Mutating a minibinder against a DUF1289 protein

The target was a DUF1289 domain-containing protein from Gammaproteobacteria. The site was a mostly helical surface, formed by stretches near both ends of the chain, where hydrophobic side chains lay among charged ones.

Target sequence: MKPNATTAMEQLIEEVRFTIPFELPVSDLCSGICNGCSKKLIDFLDIEIGDWEQRLQQGEKPGLGDIEKLAKTSRKIYRVLQKNKLV

The starting binder had 84 residues and met the target mainly through its fourth helix: MSEELIKRLGELAKNGAPYEEQLSVAKELVETIEFSENQKKKAEEALKELEELIEKGEKTDEATDIIEYLYGAAQLSIFLNENN

In silico complex, binder last:
């Protein structure tokens, strides 16, 4: 393991993918106004993570702001999913 | 608490503060944050390597890499702790 920002971001992404239920069926997500917001948030996070996975694979080095943003966004989204009883 | 320390480390790193100051904040962060056993071991190994680089006067890309790793590890650990 090389201790650098890329390793840190890869580990964060791995854990977010383990923690956030990206594979919930639409029927579970589209049962009300709050559940509609949850799908939008999950889809946003899925796109963001996919973008970073591609950028990391291409050798792009993340900055500290990128790590902070992903971590905080993931925590905020998790809290919403928790409130909506999806996690 | 630990969020304040993370913010301070990020600011020190962005501003290019002396690595001794960054190390001091990073040590307190590792002592304060609840890491898993595996993450704690990795963080302590990184701190030891950073101390050695600073003592040798090697304050180049390697020291910066370690600080950035420790920052990210701290953010990850807070994410994990809030989601339990």
């Amino acid at each position: 393991m090389k201790p650098n920002a890329t390793t840190a971001m890869e580990q964060l992404i791995e854990e977010v993918r383990f923690t956030i239920p990206f594979e919930l069926p639409v029927s579970d997500l589209c049962s009300g106004i709050c559940n509609g917001c949850s799908k939008k948030l999950i889809d946003f996070l899925d796109i963001e993570i996919g973008d970073w996975e591609q950028r990391l694979q291409q050798g792009e080095k993340p900055g500290l702001g990128d790590i902070e943003k992903l971590a905080k966004t993931s925590r905020k989204i998790y809290r919403v999913l928790q409130k909506n009883k999806l996690v | 608490m630990s969020e304040e320390l993370i913010k301070r480390l990020g600011e020190l790193a962005k501003n290019g503060a002396p690595y001794e100051e960054q190390l001091s904040v990073a040590k307190e962060l590792v002592e304060t944050i609840e890491f898993s056993e595996n993450q704690k071991k990795k963080a302590e190994e990184a701190l030891k390597e950073l101390e050695e680089l600073i003592e040798k006067g090697e304050k180049t890309d390697e020291a910066t890499d370690i600080i950035e790793y420790l920052y990210g590890a701290a953010q990850l650990s807070i994410f994990l702790n809030e989601n339990n």

All structures and effects on binding described here were computed rather than measured, and may be mistaken. Each variant was made from the incumbent, the best design up to that point, and compared with it.

The first variant combined Y71->F and F79->P in binder helix 4. Y71 had rested on target L64 and E68, while F79 sat among target E15, V16, T19, S74 and R75. Predicted binding was far weaker, and the starting design stayed. The variant could not be placed reliably on the target. Proline was the likelier culprit, since it removes a large ring and disrupts helical hydrogen bonding, though the pair did not isolate it.

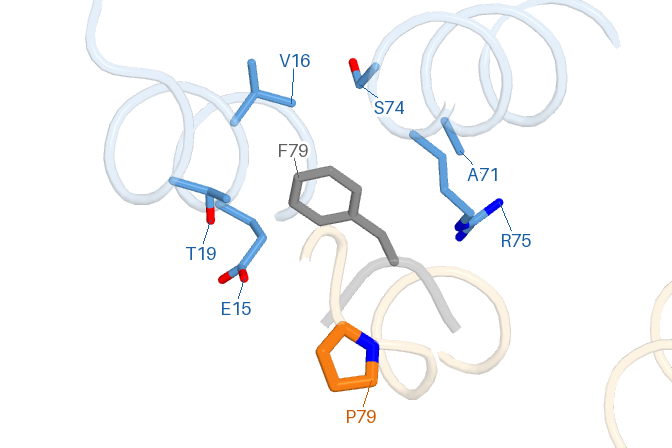
F79->P near target E15, V16, T19, S74 and R75, with the old side chain gray, the new one orange and target residues blue. The close-ups each come from a single predicted structure, whose polar contacts are dashed; the text follows the consensus of the predictions, so the two can differ.

N38->L changed a helix 3 residue that had no lasting contact with the target. Predicted binding was essentially unchanged, and the mutation was not kept. Leucine found no partner either, so the added hydrophobic surface probably had nothing to cover.

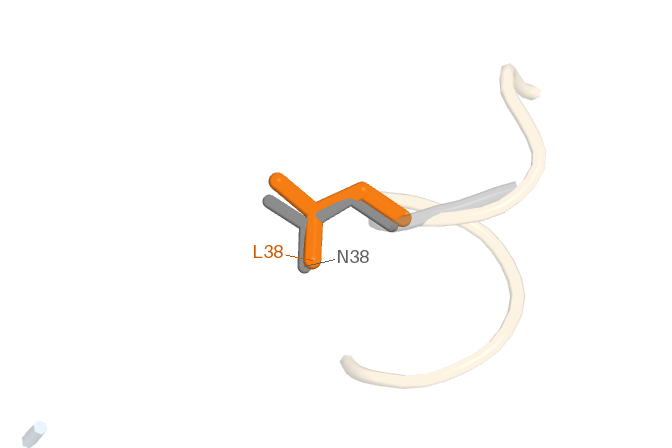
N38->L, with no target residue near enough to be shown.

N83->M altered the end of helix 4, where asparagine lay against target Y78 and shared a hydrogen bond with it through the backbone. This variant was predicted to bind more tightly and became the incumbent. Methionine gave up the hydrogen bond but touched both target Y78 and T19. Its greater length plausibly helped by spanning the two target helices.

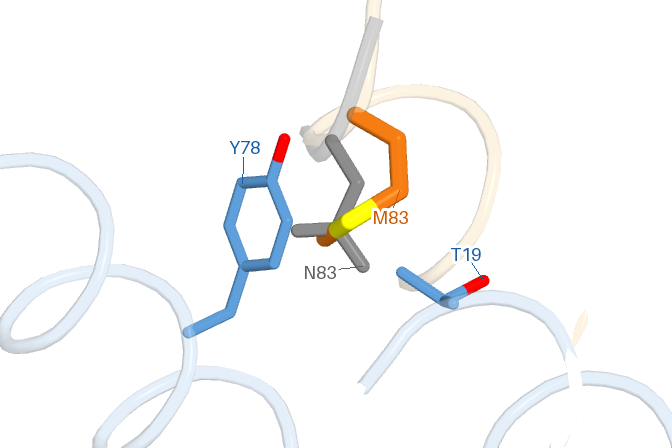
N83->M beside target T19 and Y78.

Q75->H and M83->K came together in helix 4. In the incumbent, Q75 touched target I67, and M83 lay on target T19 and Y78. Predicted binding improved, and both mutations were carried forward. H75 met target E68 and A71, and binder Y71 picked up target I67. K83 kept methionine's packing partners while adding a salt bridge to target E15 and a hydrogen bond to target T19. A long aliphatic stem with a charged tip seemed well suited there, although histidine may have shared in the gain.

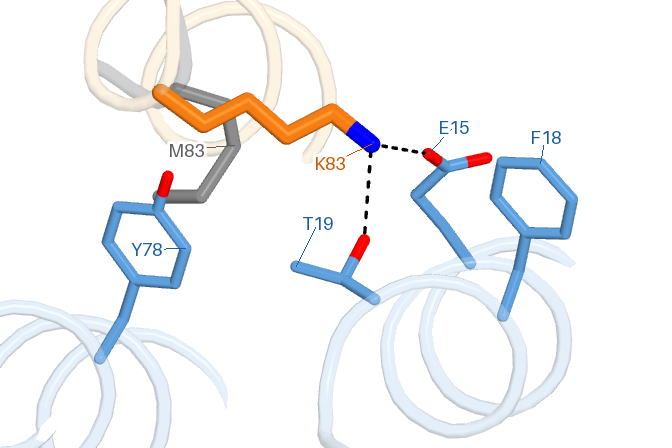
M83->K among target E15, F18, T19 and Y78.

The next variant carried Y71->F, I78->L and L80->K, all in helix 4. Y71 had contacted target L64, I67 and E68, I78 had touched target R75, and L80 had touched target E15. The combination was predicted to be advantageous and became the incumbent. F71 kept target L64 and E68 but lost I67, while L78 and K80 retained the old partners. Binder E82 shifted its packing from target R75 to Y78. Lysine near the acidic E15 may have improved the electrostatics, though no salt bridge appeared and no single mutation could be credited. The presence of F71 here also pointed to proline as the trouble in the first variant.

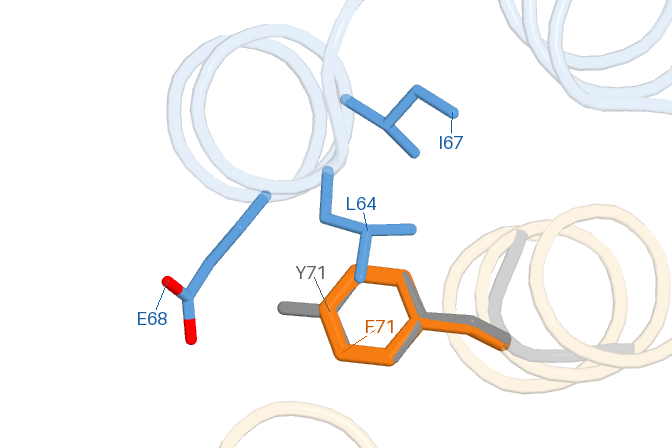
Y71->F next to target L64, I67 and E68.

K42->R in helix 3 was paired with D65->N in helix 4. K42 had leaned on target M1, and D65 had touched target N4 and formed a salt bridge with target K61. Predicted binding was reduced, so the incumbent stood. R42 lost its hold on M1, and N65 stayed on N4 but made only a hydrogen bond to K61. Binder I66 left target P3, while binder E49 and E62 gained salt bridges to target K2. The target's N-terminal segment appeared to have settled differently, perhaps less favorably.

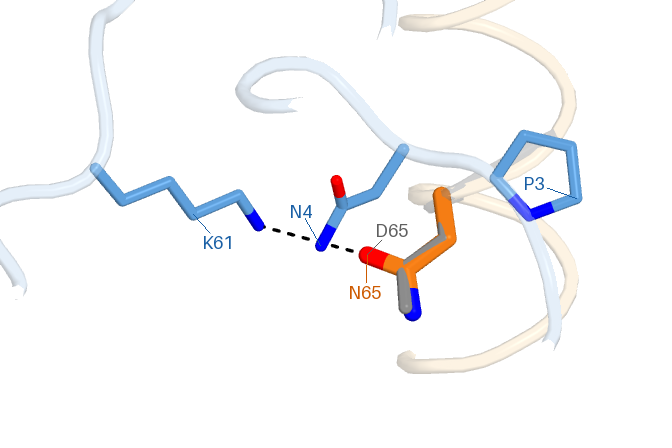
D65->N with target P3, N4 and K61.

D65->N was then made alone, again replacing the aspartate that touched target N4 and paired with K61. It was predicted to be tolerated, with no gain to carry forward. Asparagine kept the N4 contact and lost the salt bridge, suggesting that this charge pair contributed little by itself.

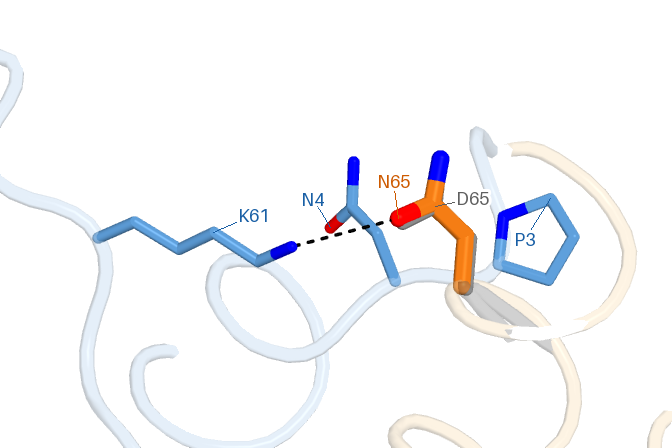
D65->N beside target P3, N4 and K61.

Y69->F and F79->S changed two aromatic residues of helix 4. Y69 had lain across target P3, N4, T7 and A8, and F79 among target E15, V16, T19, S74 and R75. The variant was predicted to bind far more weakly and was dropped. No dependable arrangement of the complex emerged. Serine could hardly fill the space of a phenyl ring, and loss of that ring would fit the proline result too, but the missing hydroxyl at binder position 69 might also have mattered.

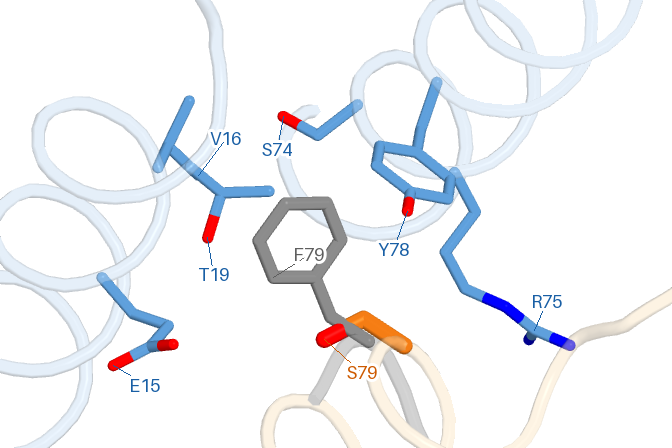
F79->S, with the variant laid onto the earlier design's pose, among target E15, V16, T19, S74, R75 and Y78.

K42->R by itself replaced the helix 3 lysine resting on target M1. Predicted binding stayed about the same, and lysine was retained. This time arginine kept the M1 contact, as might be expected of another long, basic side chain. Neither K42->R nor D65->N alone had reproduced the loss seen with the pair.

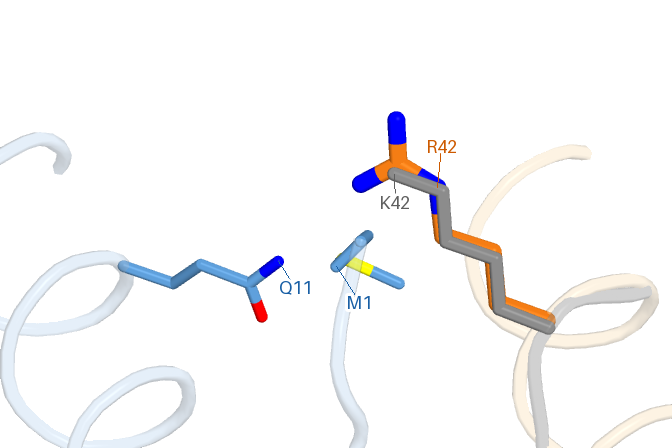
K42->R near target M1 and Q11.

I33->V shortened a binder loop residue that made no consistent contact with the target. The mutation was predicted to be neutral and was left behind. Valine also stayed clear of the interface, where one carbon fewer presumably went unnoticed.

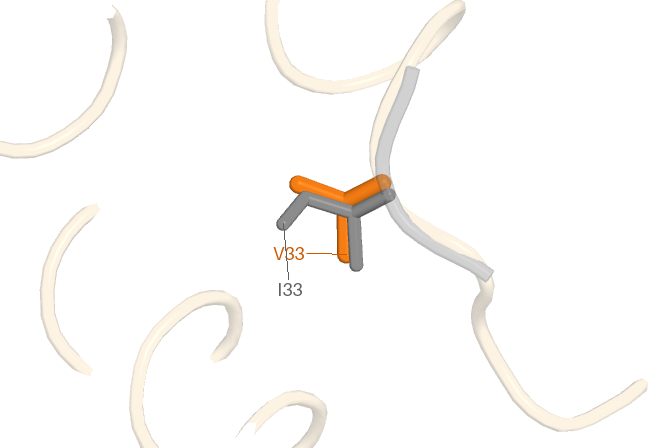
I33->V, with no target residue within drawing distance.

K42->R and D65->N returned with H75->L in helix 4. The old residues had contacted target M1, target N4 and K61, and target E68 and A71, respectively. Predicted binding was about unchanged, and the incumbent remained. R42 held M1, N65 kept only N4, and L75 added target I67 to histidine's partners. Leucine might have offset a cost of the other two mutations, or that cost might have depended on the N-terminal rearrangement, which did not recur. The contacts could not settle this.

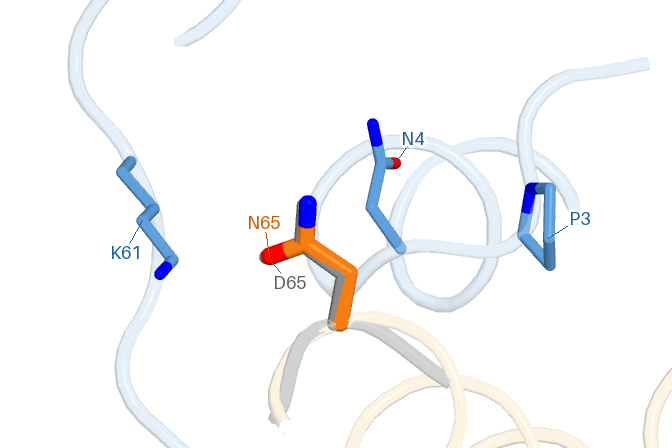
D65->N alongside target P3, N4 and K61.

K14->E reversed a charge in helix 1, where lysine touched target L64, and I54->V trimmed a helix 3 residue with no regular target partner. Together they were predicted to be tolerated, but neither was adopted. E14 only grazed L64, and V54 remained out of contact. The lysine's packing was probably peripheral.

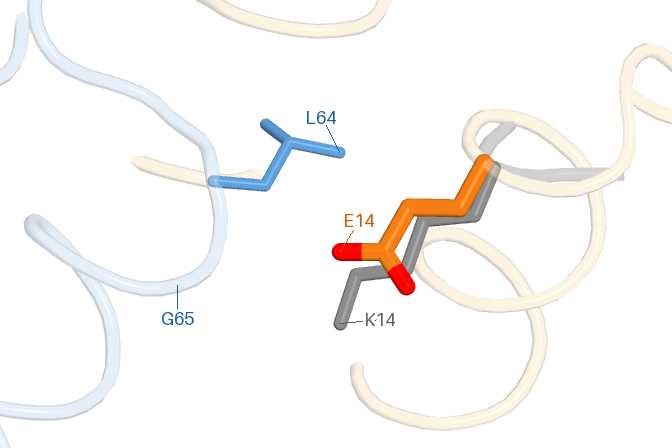
K14->E near target L64 and G65.

Y69->T, alone, replaced the helix 4 tyrosine covering target P3, N4, T7 and A8. It was predicted to be severely damaging and was rejected. Threonine touched P3 and hydrogen bonded to its backbone but no longer reached the other three. Binder K42 and I66 also lost target M1 and P3, respectively. A new hydrogen bond from binder E68 to the backbone of target A5, and contact between binder F71 and target I67, did not compensate. The broad ring likely supported the target's N-terminal region in a way that a short, branched side chain could not.

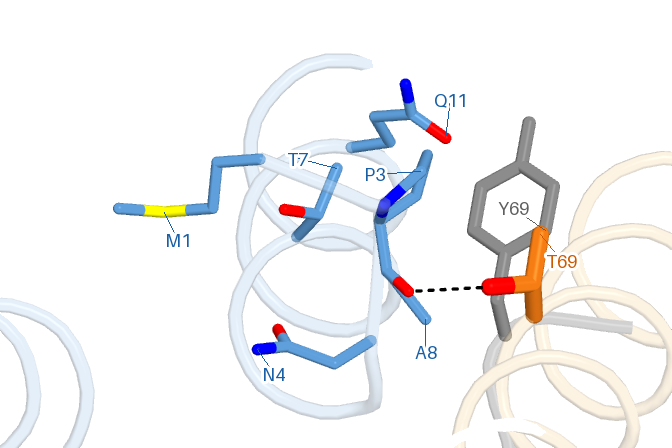
Y69->T among target M1, P3, N4, T7, A8 and Q11.

E4->D shortened an acidic residue of helix 1 that had no stable contact with the target. Predicted binding hardly moved, and glutamate stayed. Aspartate preserved the charge and likewise sat outside the interface, which probably explained the indifference.

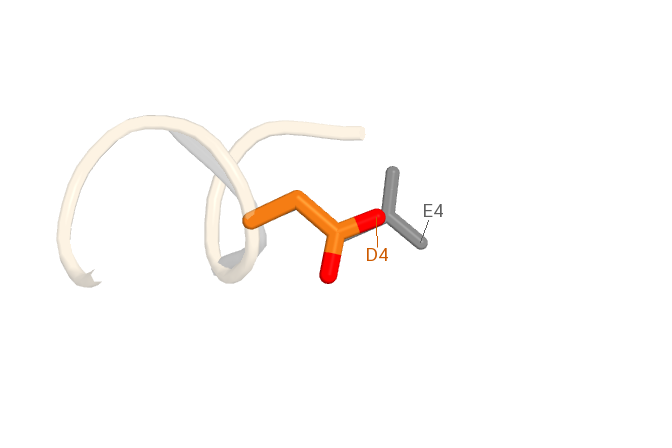
E4->D, with no target residue close enough to appear.

Another variant joined K14->E, K42->R and A63->I. K14 had touched target L64 and K42 target M1, whereas A63, in helix 4, had no persistent partner. It was predicted to bind about as tightly as the incumbent, which was kept. E14 brushed target L64 and G65, R42 stayed on M1, and binder F71 gained target I67. I63 made no lasting contact, so its extra bulk apparently went unused.

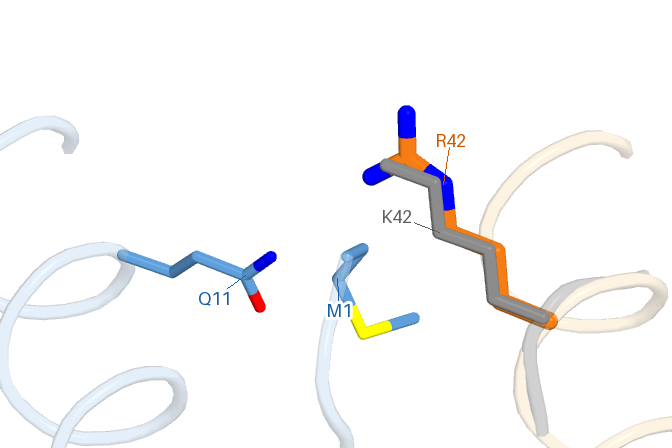
K42->R beside target M1 and Q11.

K14->R in helix 1 was combined with D65->M and E68->A in helix 4. K14 had touched target L64, D65 target N4, and binder E68 target A5 and L64, and both acids had formed salt bridges with target K61. Predicted binding was much weaker, and the variant was discarded. R14 paired with target E68, but M65 kept only N4 and A68 only A5. Binder K42 and I66 also came away from target M1 and P3. Since the charge at position 65 had been dispensable alone, losing binder E68, or both partners of K61 at once, was a plausible cause, though the arginine and methionine could not be cleared.

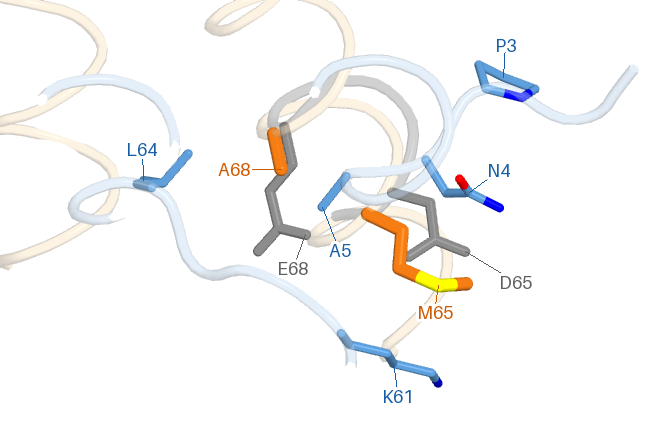
E68->A and D65->M with target P3, N4, A5, K61 and L64.

K14->E and K42->R were made as a pair, replacing the lysines that lay on target L64 and M1. Predicted binding was effectively unchanged, and the incumbent held. E14 skimmed L64 while R42 maintained the M1 contact, consistent with both positions lying at a forgiving rim of the interface.

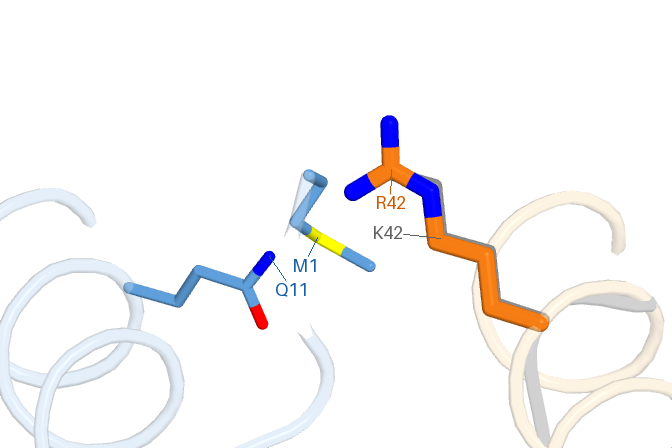
K42->R with target M1 and Q11.

The best design overall was the fifth variant, which differed from the start by Y71->F, Q75->H, I78->L, L80->K and N83->K. Its predicted binding was far stronger than that of the starting design, and its interface was modelled with confidence.

Final sequence: MSEELIKRLGELAKNGAPYEEQLSVAKELVETIEFSENQKKKAEEALKELEELIEKGEKTDEATDIIEYLFGAAHLSLFKNEKN

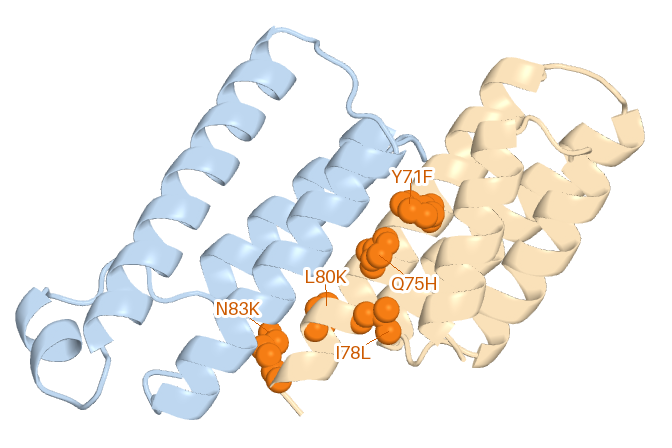
The whole final complex, with the target pale blue, the binder pale orange and side chains that differ from the start as orange spheres.

Taken together, the predictions favored a binder helix with a large aromatic residue at each of two places: Y69 against target P3, N4, T7 and A8, and F79 between the target helices bearing V16 and S74. The evidence was direct for Y69, whereas F79 was only ever changed alongside another residue. Binder F71, H75, L76 and L78 supplied the surrounding packing. At position 83, long methionine was preferred to asparagine, and the best design used lysine to reach target T19 and Y78 while pairing with E15.

Around that packing, the favored design matched the target's charges, placing binder K80 and K83 by target E15, binder E82 by target R75 and R79, binder E3 by target R75, and binder D65 and E68 by target K61. Mutations at the rim or away from the site brought no predicted gain. The predictions argued against shrinking either aromatic anchor, putting proline in the binding helix, or stripping away both acids that faced target K61.